# Fitting a minibinder to a charge-rimmed patch on RsmD

How does a small protein grip a surface where short nonpolar side chains sit among charged ones? This site on the 16S rRNA methyltransferase RsmD, from Sphingomonadaceae, offers alanines and valines along a helix and a neighbouring loop. A binder must cover them while accommodating the arginines, lysine and acidic residues nearby. Nothing here is measured: all structures and effects on binding are a model's predictions.

Target sequence: MRIISGGWRGRKLVAPEGQATRPTADRVREALFSMLQSRIGSFEGLRIADIFAGSGALGLEALSRGAAHCTFVEQDRAAIAALRVNIDALEASADIRAALAESIGSAVQPCDVIFLDPPYRSGLAETALPRLLKQGWMSPSCWISIETERDENIEIPGFSEDVTRAIGKAQITLLRPAS

Starting minibinder, 71 residues: SLSEREQRRIMEGIAIVFGLPDAEGAELFLTVYRLRVPPELRIDYYEKYAEYARENPGGRLSPEEHLRRLQ

Structure prediction before any mutation:
């Protein structure tokens, strides 16, 4: 797995042990970031949260494109290990919250983009998003991205859907806090 | 600039990611800093070390030779 664009373009990332299956994730990440770029204009100076972070590919990509900081939320020991190795190798401006997203505490500062990549069909996005909102993770202009399996339906009260697109076997939904 | 606690967590991370004993994860971390391995080569350094160790039980490639093979 490699960073697609920005200051770390082509840099290698390690994957968590036991999740070494090569995803088609490059196309999904490229599509996601194209969709986000068209809406936000630039990642420069933005604060990012990467929820169910895994190796940190989404948050690290945003940092590569100019984001100022990323908070990674992850509870899995193997995923946290991969995150630490990747963050050190890139010398990334980041911190890790070793926590369950659905019971996460308060944010230090609101974030402008939040990625959620939960296990497919887990219902965890529906549980985590209201918690994140309540705990101050979302700036007024926050964009939220959720990856699901294709044809997985998600409906989350308090959030307005901007777009849903299928990319291979994955599906990306962009959301905003309602109003 | 890394605290001792942060360094230890990275050492543990290397051991977990690459399936190595904790002592070897720590040695790898310290070695890449001692040899001034460029950040962009650190993951390749760890990965190739782990591959070598699995293929050569009990054997060790010198750190300097290992770095030379990456370049």
């Amino acid at each position: 797995m490699r960073i697609i664009s920005g200051g770390w373009r082509g840099r290698k990332l390690v994957a968590p042990e036991g999740q070494a299956t090569r995803p088609t994730a490059d196309r999904v990440r490229e599509a996601l970031f194209s969709m986000l770029q068209s809406r936000i204009g630039s990642f420069e100076g933005l604060r990012i949260a990467d929820i169910f972070a895994g190796s940190g590919a989404l948050g690290l990509e945003a940092l590569s494109r100019g984001a100022a900081h990323c908070t990674f939320v992850e509870q899995d020991r193997a995923a946290i290990a991969a995150l630490r190795v990747n963050i050190d190798a890139l010398e990334a401006s980041a911190d890790i919250r070793a926590a369950l997203a659905e019971s996460i505490g308060s944010a230090v500062q609101p974030c402008d983009v939040i990625f959620l990549d939960p296990p497919y069909r887990s219902g965890l996005a529906e549980t985590a998003l209201p918690r994140l909102l309540k705990q101050g993770w979302m700036s007024p202009s926050c964009w939220i991205s959720i990856e699901t399996e294709r044809d997985e339906n998600i409906e989350i009260p308090g959030f307005s859907e901007d777009v849903t697109r299928a990319i291979g076997k994955a599906q990306i939904t962009l959301l905003r806090p309602a109003s | 600039s890394l605290s001792e606690r942060e360094q230890r967590r990275i050492m543990e991370g290397i051991a977990i990611v690459f399936g190595l004993p904790d002592a070897e994860g720590a040695e790898l971390f310290l070695t890449v800093y001692r040899l001034r391995v460029p950040p962009e080569l650190r993951i390749d350094y760890y990965e190739k070390y782990a591959e070598y160790a699995r293929e050569n039980p009990g054997g060790r490639l010198s750190p300097e030779e290992h770095l030379r093979r990456l370049q």

Each mutant makes one edit to the baseline, the best design so far, and is compared with it.

## Helix 1 and the target's helix

The first edit is Arg9 to Gln, in binder helix 1, where the arginine lies against the target's equally positive Arg84. The mutant ranks higher and becomes the baseline. Gln9 still rests on Arg84 and now hydrogen-bonds to it, while binder Pro39 gains contact with target Glu91. Relief of charge repulsion is the likely benefit.

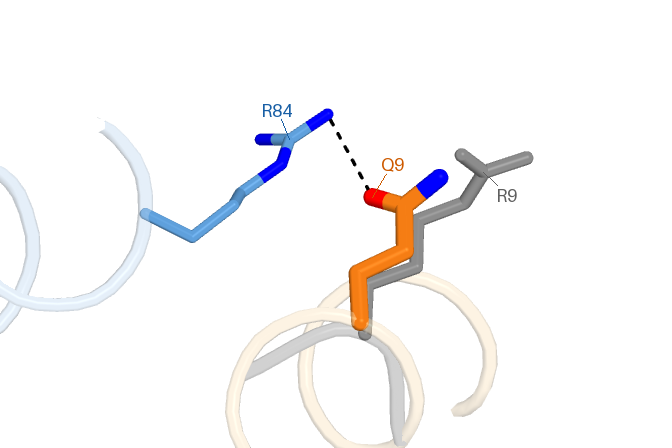
Arg9 to Gln beside target Arg84, with the old side chain gray, the new one orange and target residues blue. These views use one predicted model apiece and draw its polar contacts as dashes; the text goes by what most predictions agree on, which may be fewer bonds.

Ile14 to Thr changes a helix 1 residue that only grazes target Val85. The predicted effect is strongly negative, and the model finds no reliable placement for the binder. So slight a contact explains little; perhaps isoleucine supports the binder's own core.

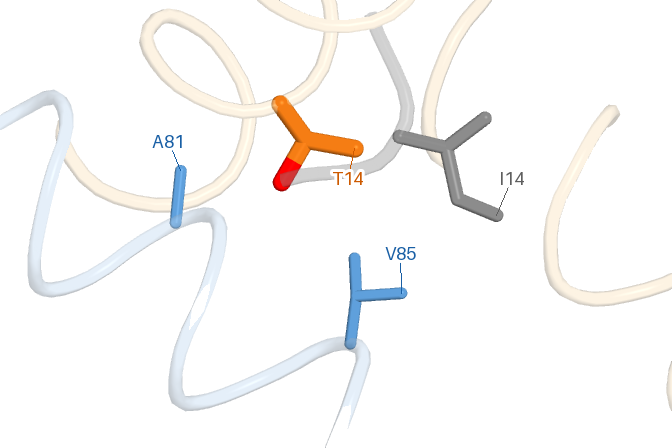
Ile14 to Thr, with target Ala81 and Val85.

## The nonpolar patch and its margin

In helix 3, Ile43 to His replaces a side chain nestled against target Lys12, Val14, Val85 and Ala89. This mutant ranks far lower. No convincing complex emerges, plausibly because a flat, polar ring fits poorly into the largely nonpolar space between the target's loop and helix.

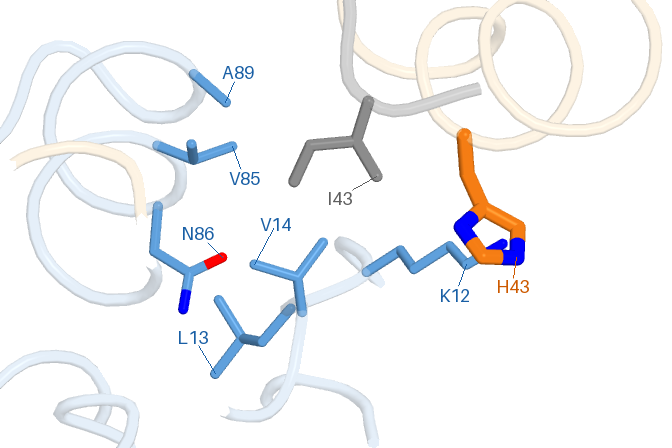
Ile43 to His, laid onto the earlier pose, among target Lys12, Leu13, Val14, Val85, Asn86 and Ala89.

Ile16 to Ala alters a helix 1 residue that leans on target Arg77 and Ala81. The edit is predicted to weaken binding greatly. Ala16 merely brushes Ala81, suggesting that a methyl group is too short to cover this surface.

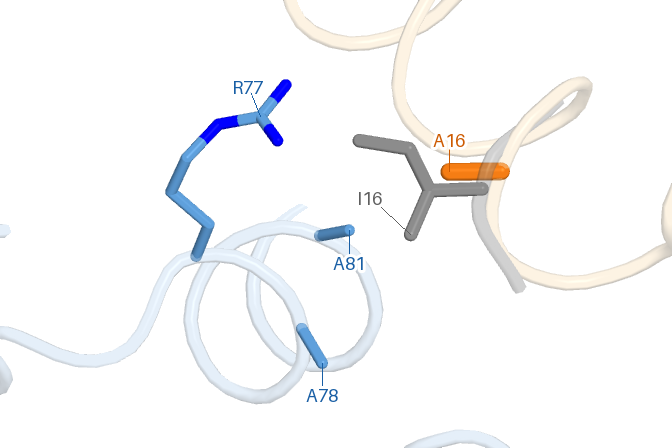
Ile16 to Ala, facing target Arg77, Ala78 and Ala81.

Leu2 to Ile falls in a loop at the binder's N terminus, where leucine lightly touches target Asp88. The result is a much poorer predicted binder. Ile2 makes no lasting target contact, though so small a loss does not explain so large an effect.

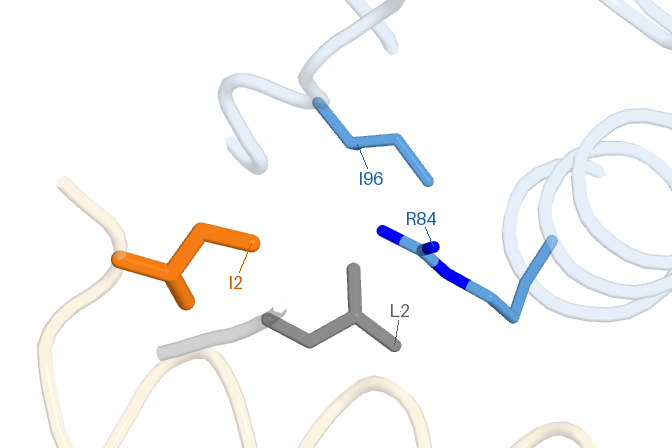
Leu2 to Ile, with the old binder laid onto the new pose, near target Arg84 and Ile96.

## The target's loop and Asp88

Glu40 to Lys reverses the charge of a helix 3 residue resting against target Arg11. The mutant ranks lower. Lys40 keeps that contact, while binder Glu12 gains a salt bridge to target Arg77 and binder Ile16 loses touch with that arginine. Placing a positive charge beside Arg11 probably contributes to the drop.

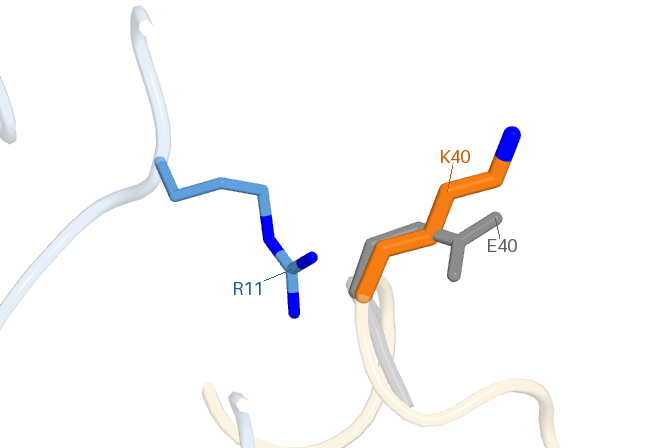
Glu40 to Lys, next to target Arg11.

In helix 2, Tyr33 to Phe edits a residue that hydrogen-bonds to target Asp88. The predicted effect is negative. Lacking the hydroxyl, Phe33 has no persistent contact with the target, which suggests that the carboxylate favors a polar partner here.

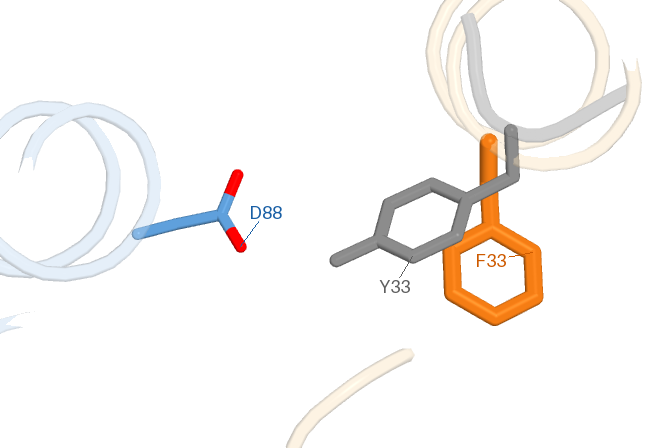
Tyr33 to Phe, with target Asp88.

Phe18 to Glu changes the helix 1 residue that sits against Val14 in the target's loop. Binding is predicted to weaken sharply, and the binder's position becomes uncertain. A charged carboxylate is probably a poor substitute for an aromatic ring against valine.

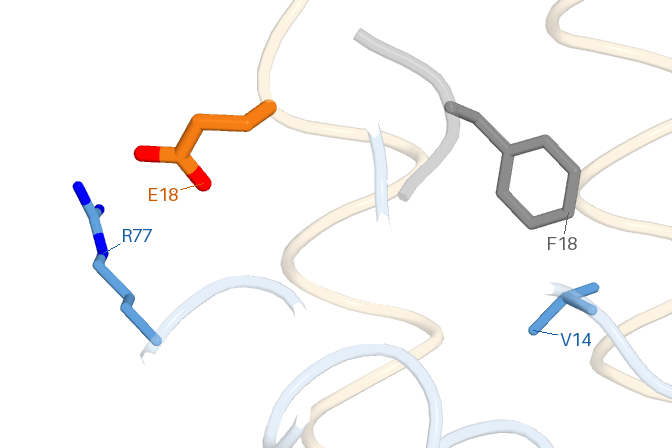
Phe18 to Glu, laid onto the earlier pose, with target Val14 and Arg77.

Tyr33 to Arg replaces the binder tyrosine that hydrogen-bonds to target Asp88. This mutant is a better predicted binder, and Arg33 joins Gln9 in the baseline. The arginine forms a salt bridge with Asp88. The order of Arg above Tyr above Phe suggests that a hydrogen-bond donor helps here, and a positively charged one helps more.

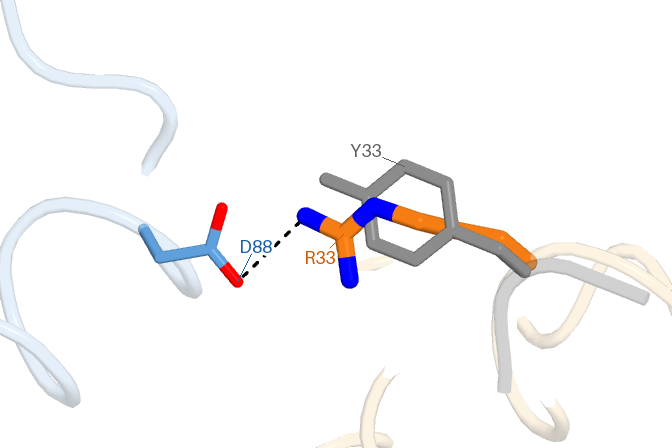
Tyr33 to Arg, with target Asp88.

## Helix 3 at the charged rim

Glu47 to Asp shortens a binder side chain that forms a salt bridge with target Lys12. The mutant ranks far lower, with no dependable bound arrangement. Since the charge is unchanged, reach may be the issue, or aspartate's weaker preference for helices.

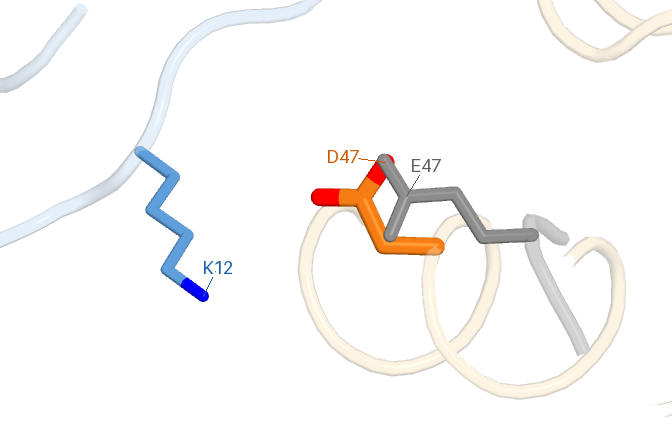
Glu47 to Asp, beside target Lys12.

Arg42 to Trp changes a binder residue that, in the current baseline, forms salt bridges with target Asp88 and Glu91 and hydrogen-bonds to the Asp88 backbone. The edit is predicted to strengthen binding and is carried forward. Trp42 lies against target Asp88 and Ala89, and binder Phe18 regains a contact with target Val14 seen in earlier designs. Burying surface under a broad ring may be worth more than the salt bridges, especially with binder Arg33 already pairing with Asp88.

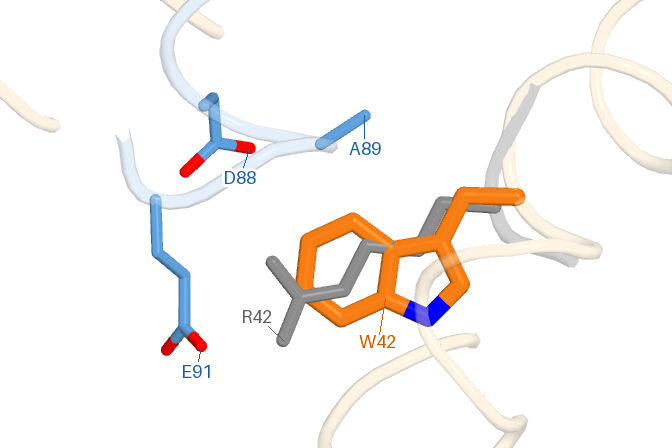
Arg42 to Trp, with target Asp88, Ala89 and Glu91.

## Across the face of the target's helix

Phe29 to Leu, in helix 2, swaps a ring that has only glancing contact with target Asp88. The predicted effect is strongly negative. The binder sits differently, and Leu29 holds no steady contact with the target. Direct contacts explain little, but the ring may help arrange the binder's helices.

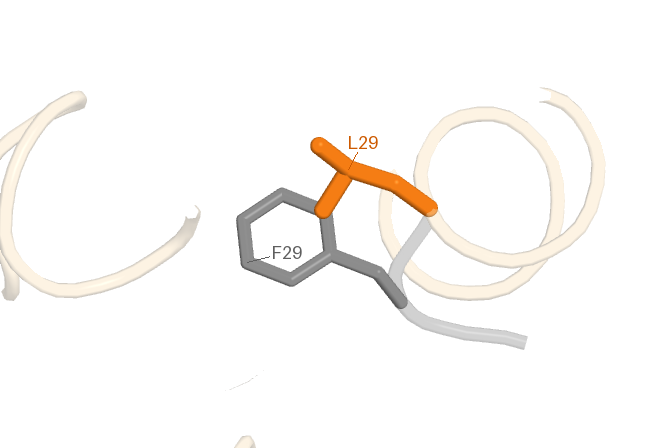
Phe29 to Leu, with the old binder laid onto the new pose and no target residue near enough to draw.

Val17 to Ala edits a helix 1 residue tucked against target Val14, Ala81 and Ala82. This is a much poorer predicted binder. Ala17 only skims target Glu17 and Ala82; binder Gln9 also loses its hydrogen bond to target Arg84, and binder Ile43 its contact with target Ala89. Underfilling one spot appears to loosen the wider interface.

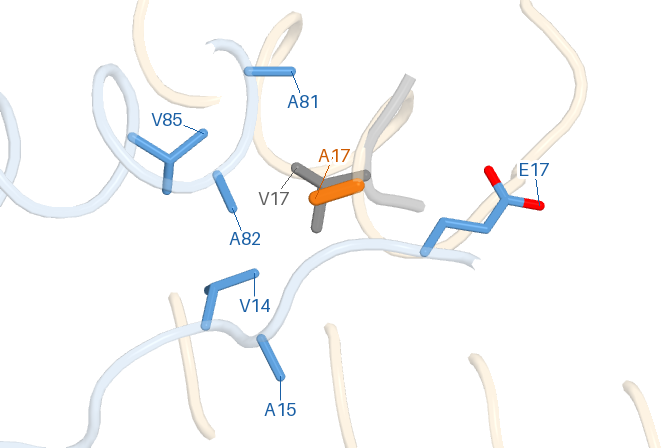
Val17 to Ala, among target Val14, Ala15, Glu17, Ala81, Ala82 and Val85.

Gln9 to Asp replaces the binder glutamine that touches and hydrogen-bonds to target Arg84. The ranking is essentially unchanged, so Gln9 stays. Asp9 keeps the contact and forms a salt bridge with Arg84. Avoiding repulsion seems to matter more here than adding attraction, perhaps because stripping water from the charges offsets the gain.

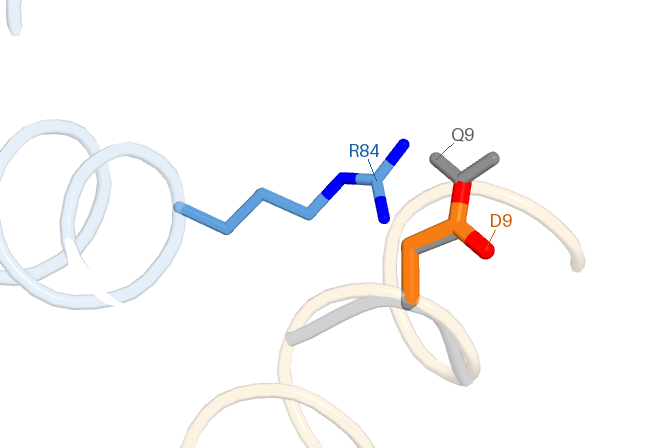
Gln9 to Asp, beside target Arg84.

Tyr46 to Phe takes the hydroxyl off a helix 3 ring that rests on target Val85. The mutant ranks far lower, and the model cannot place it with confidence. The Val85 contact does not explain this, since phenylalanine keeps the ring; the hydroxyl may have a structural role.

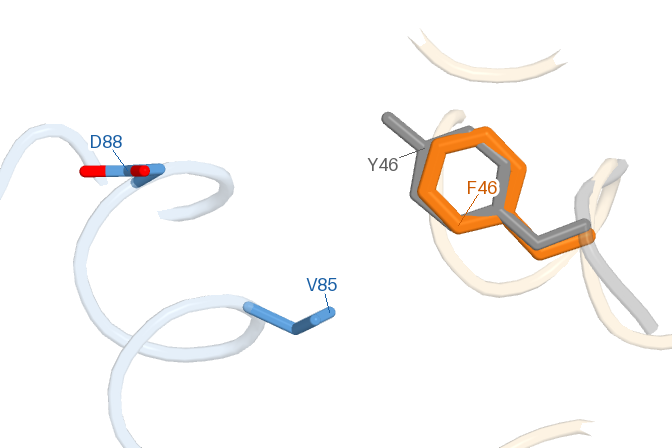
Tyr46 to Phe, with target Val85 and Asp88.

## The whole interface

The best design carries Arg9 to Gln, Tyr33 to Arg and Arg42 to Trp. It ranks far higher than the start, and its interface is predicted with confidence.

Final sequence: SLSEREQRQIMEGIAIVFGLPDAEGAELFLTVRRLRVPPELWIDYYEKYAEYARENPGGRLSPEEHLRRLQ

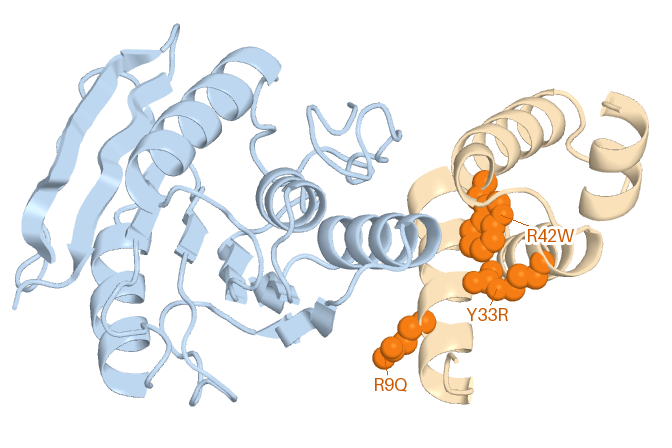
The final complex, with the target pale blue, the binder pale orange and side chains that differ from the start as orange spheres.

The predictions favor a well-filled nonpolar centre. Binder Val17 and Ile43 span the target's loop and helix, flanked by Ile16 on target Arg77 and Ala81, Phe18 on target Val14 and Tyr46 on target Val85. Alanine at 16 or 17, histidine at 43, glutamate at 18 and even phenylalanine at 46 are all strongly disfavored.

At the rim, they favor glutamine or aspartate at binder position 9 opposite target Arg84, arginine at 33 to pair with target Asp88, and tryptophan at 42 over target Asp88 and Ala89. The target's basic loop suits acidic partners: binder Glu40 by Arg11, and binder Asp44 and Glu47 by Lys12. The predictions argue against shortening Glu47, against placing positive charges beside target Arg11 or Arg84, and against assuming that binder Leu2, Ile14 and Phe29 are free to change just because they hardly touch the target.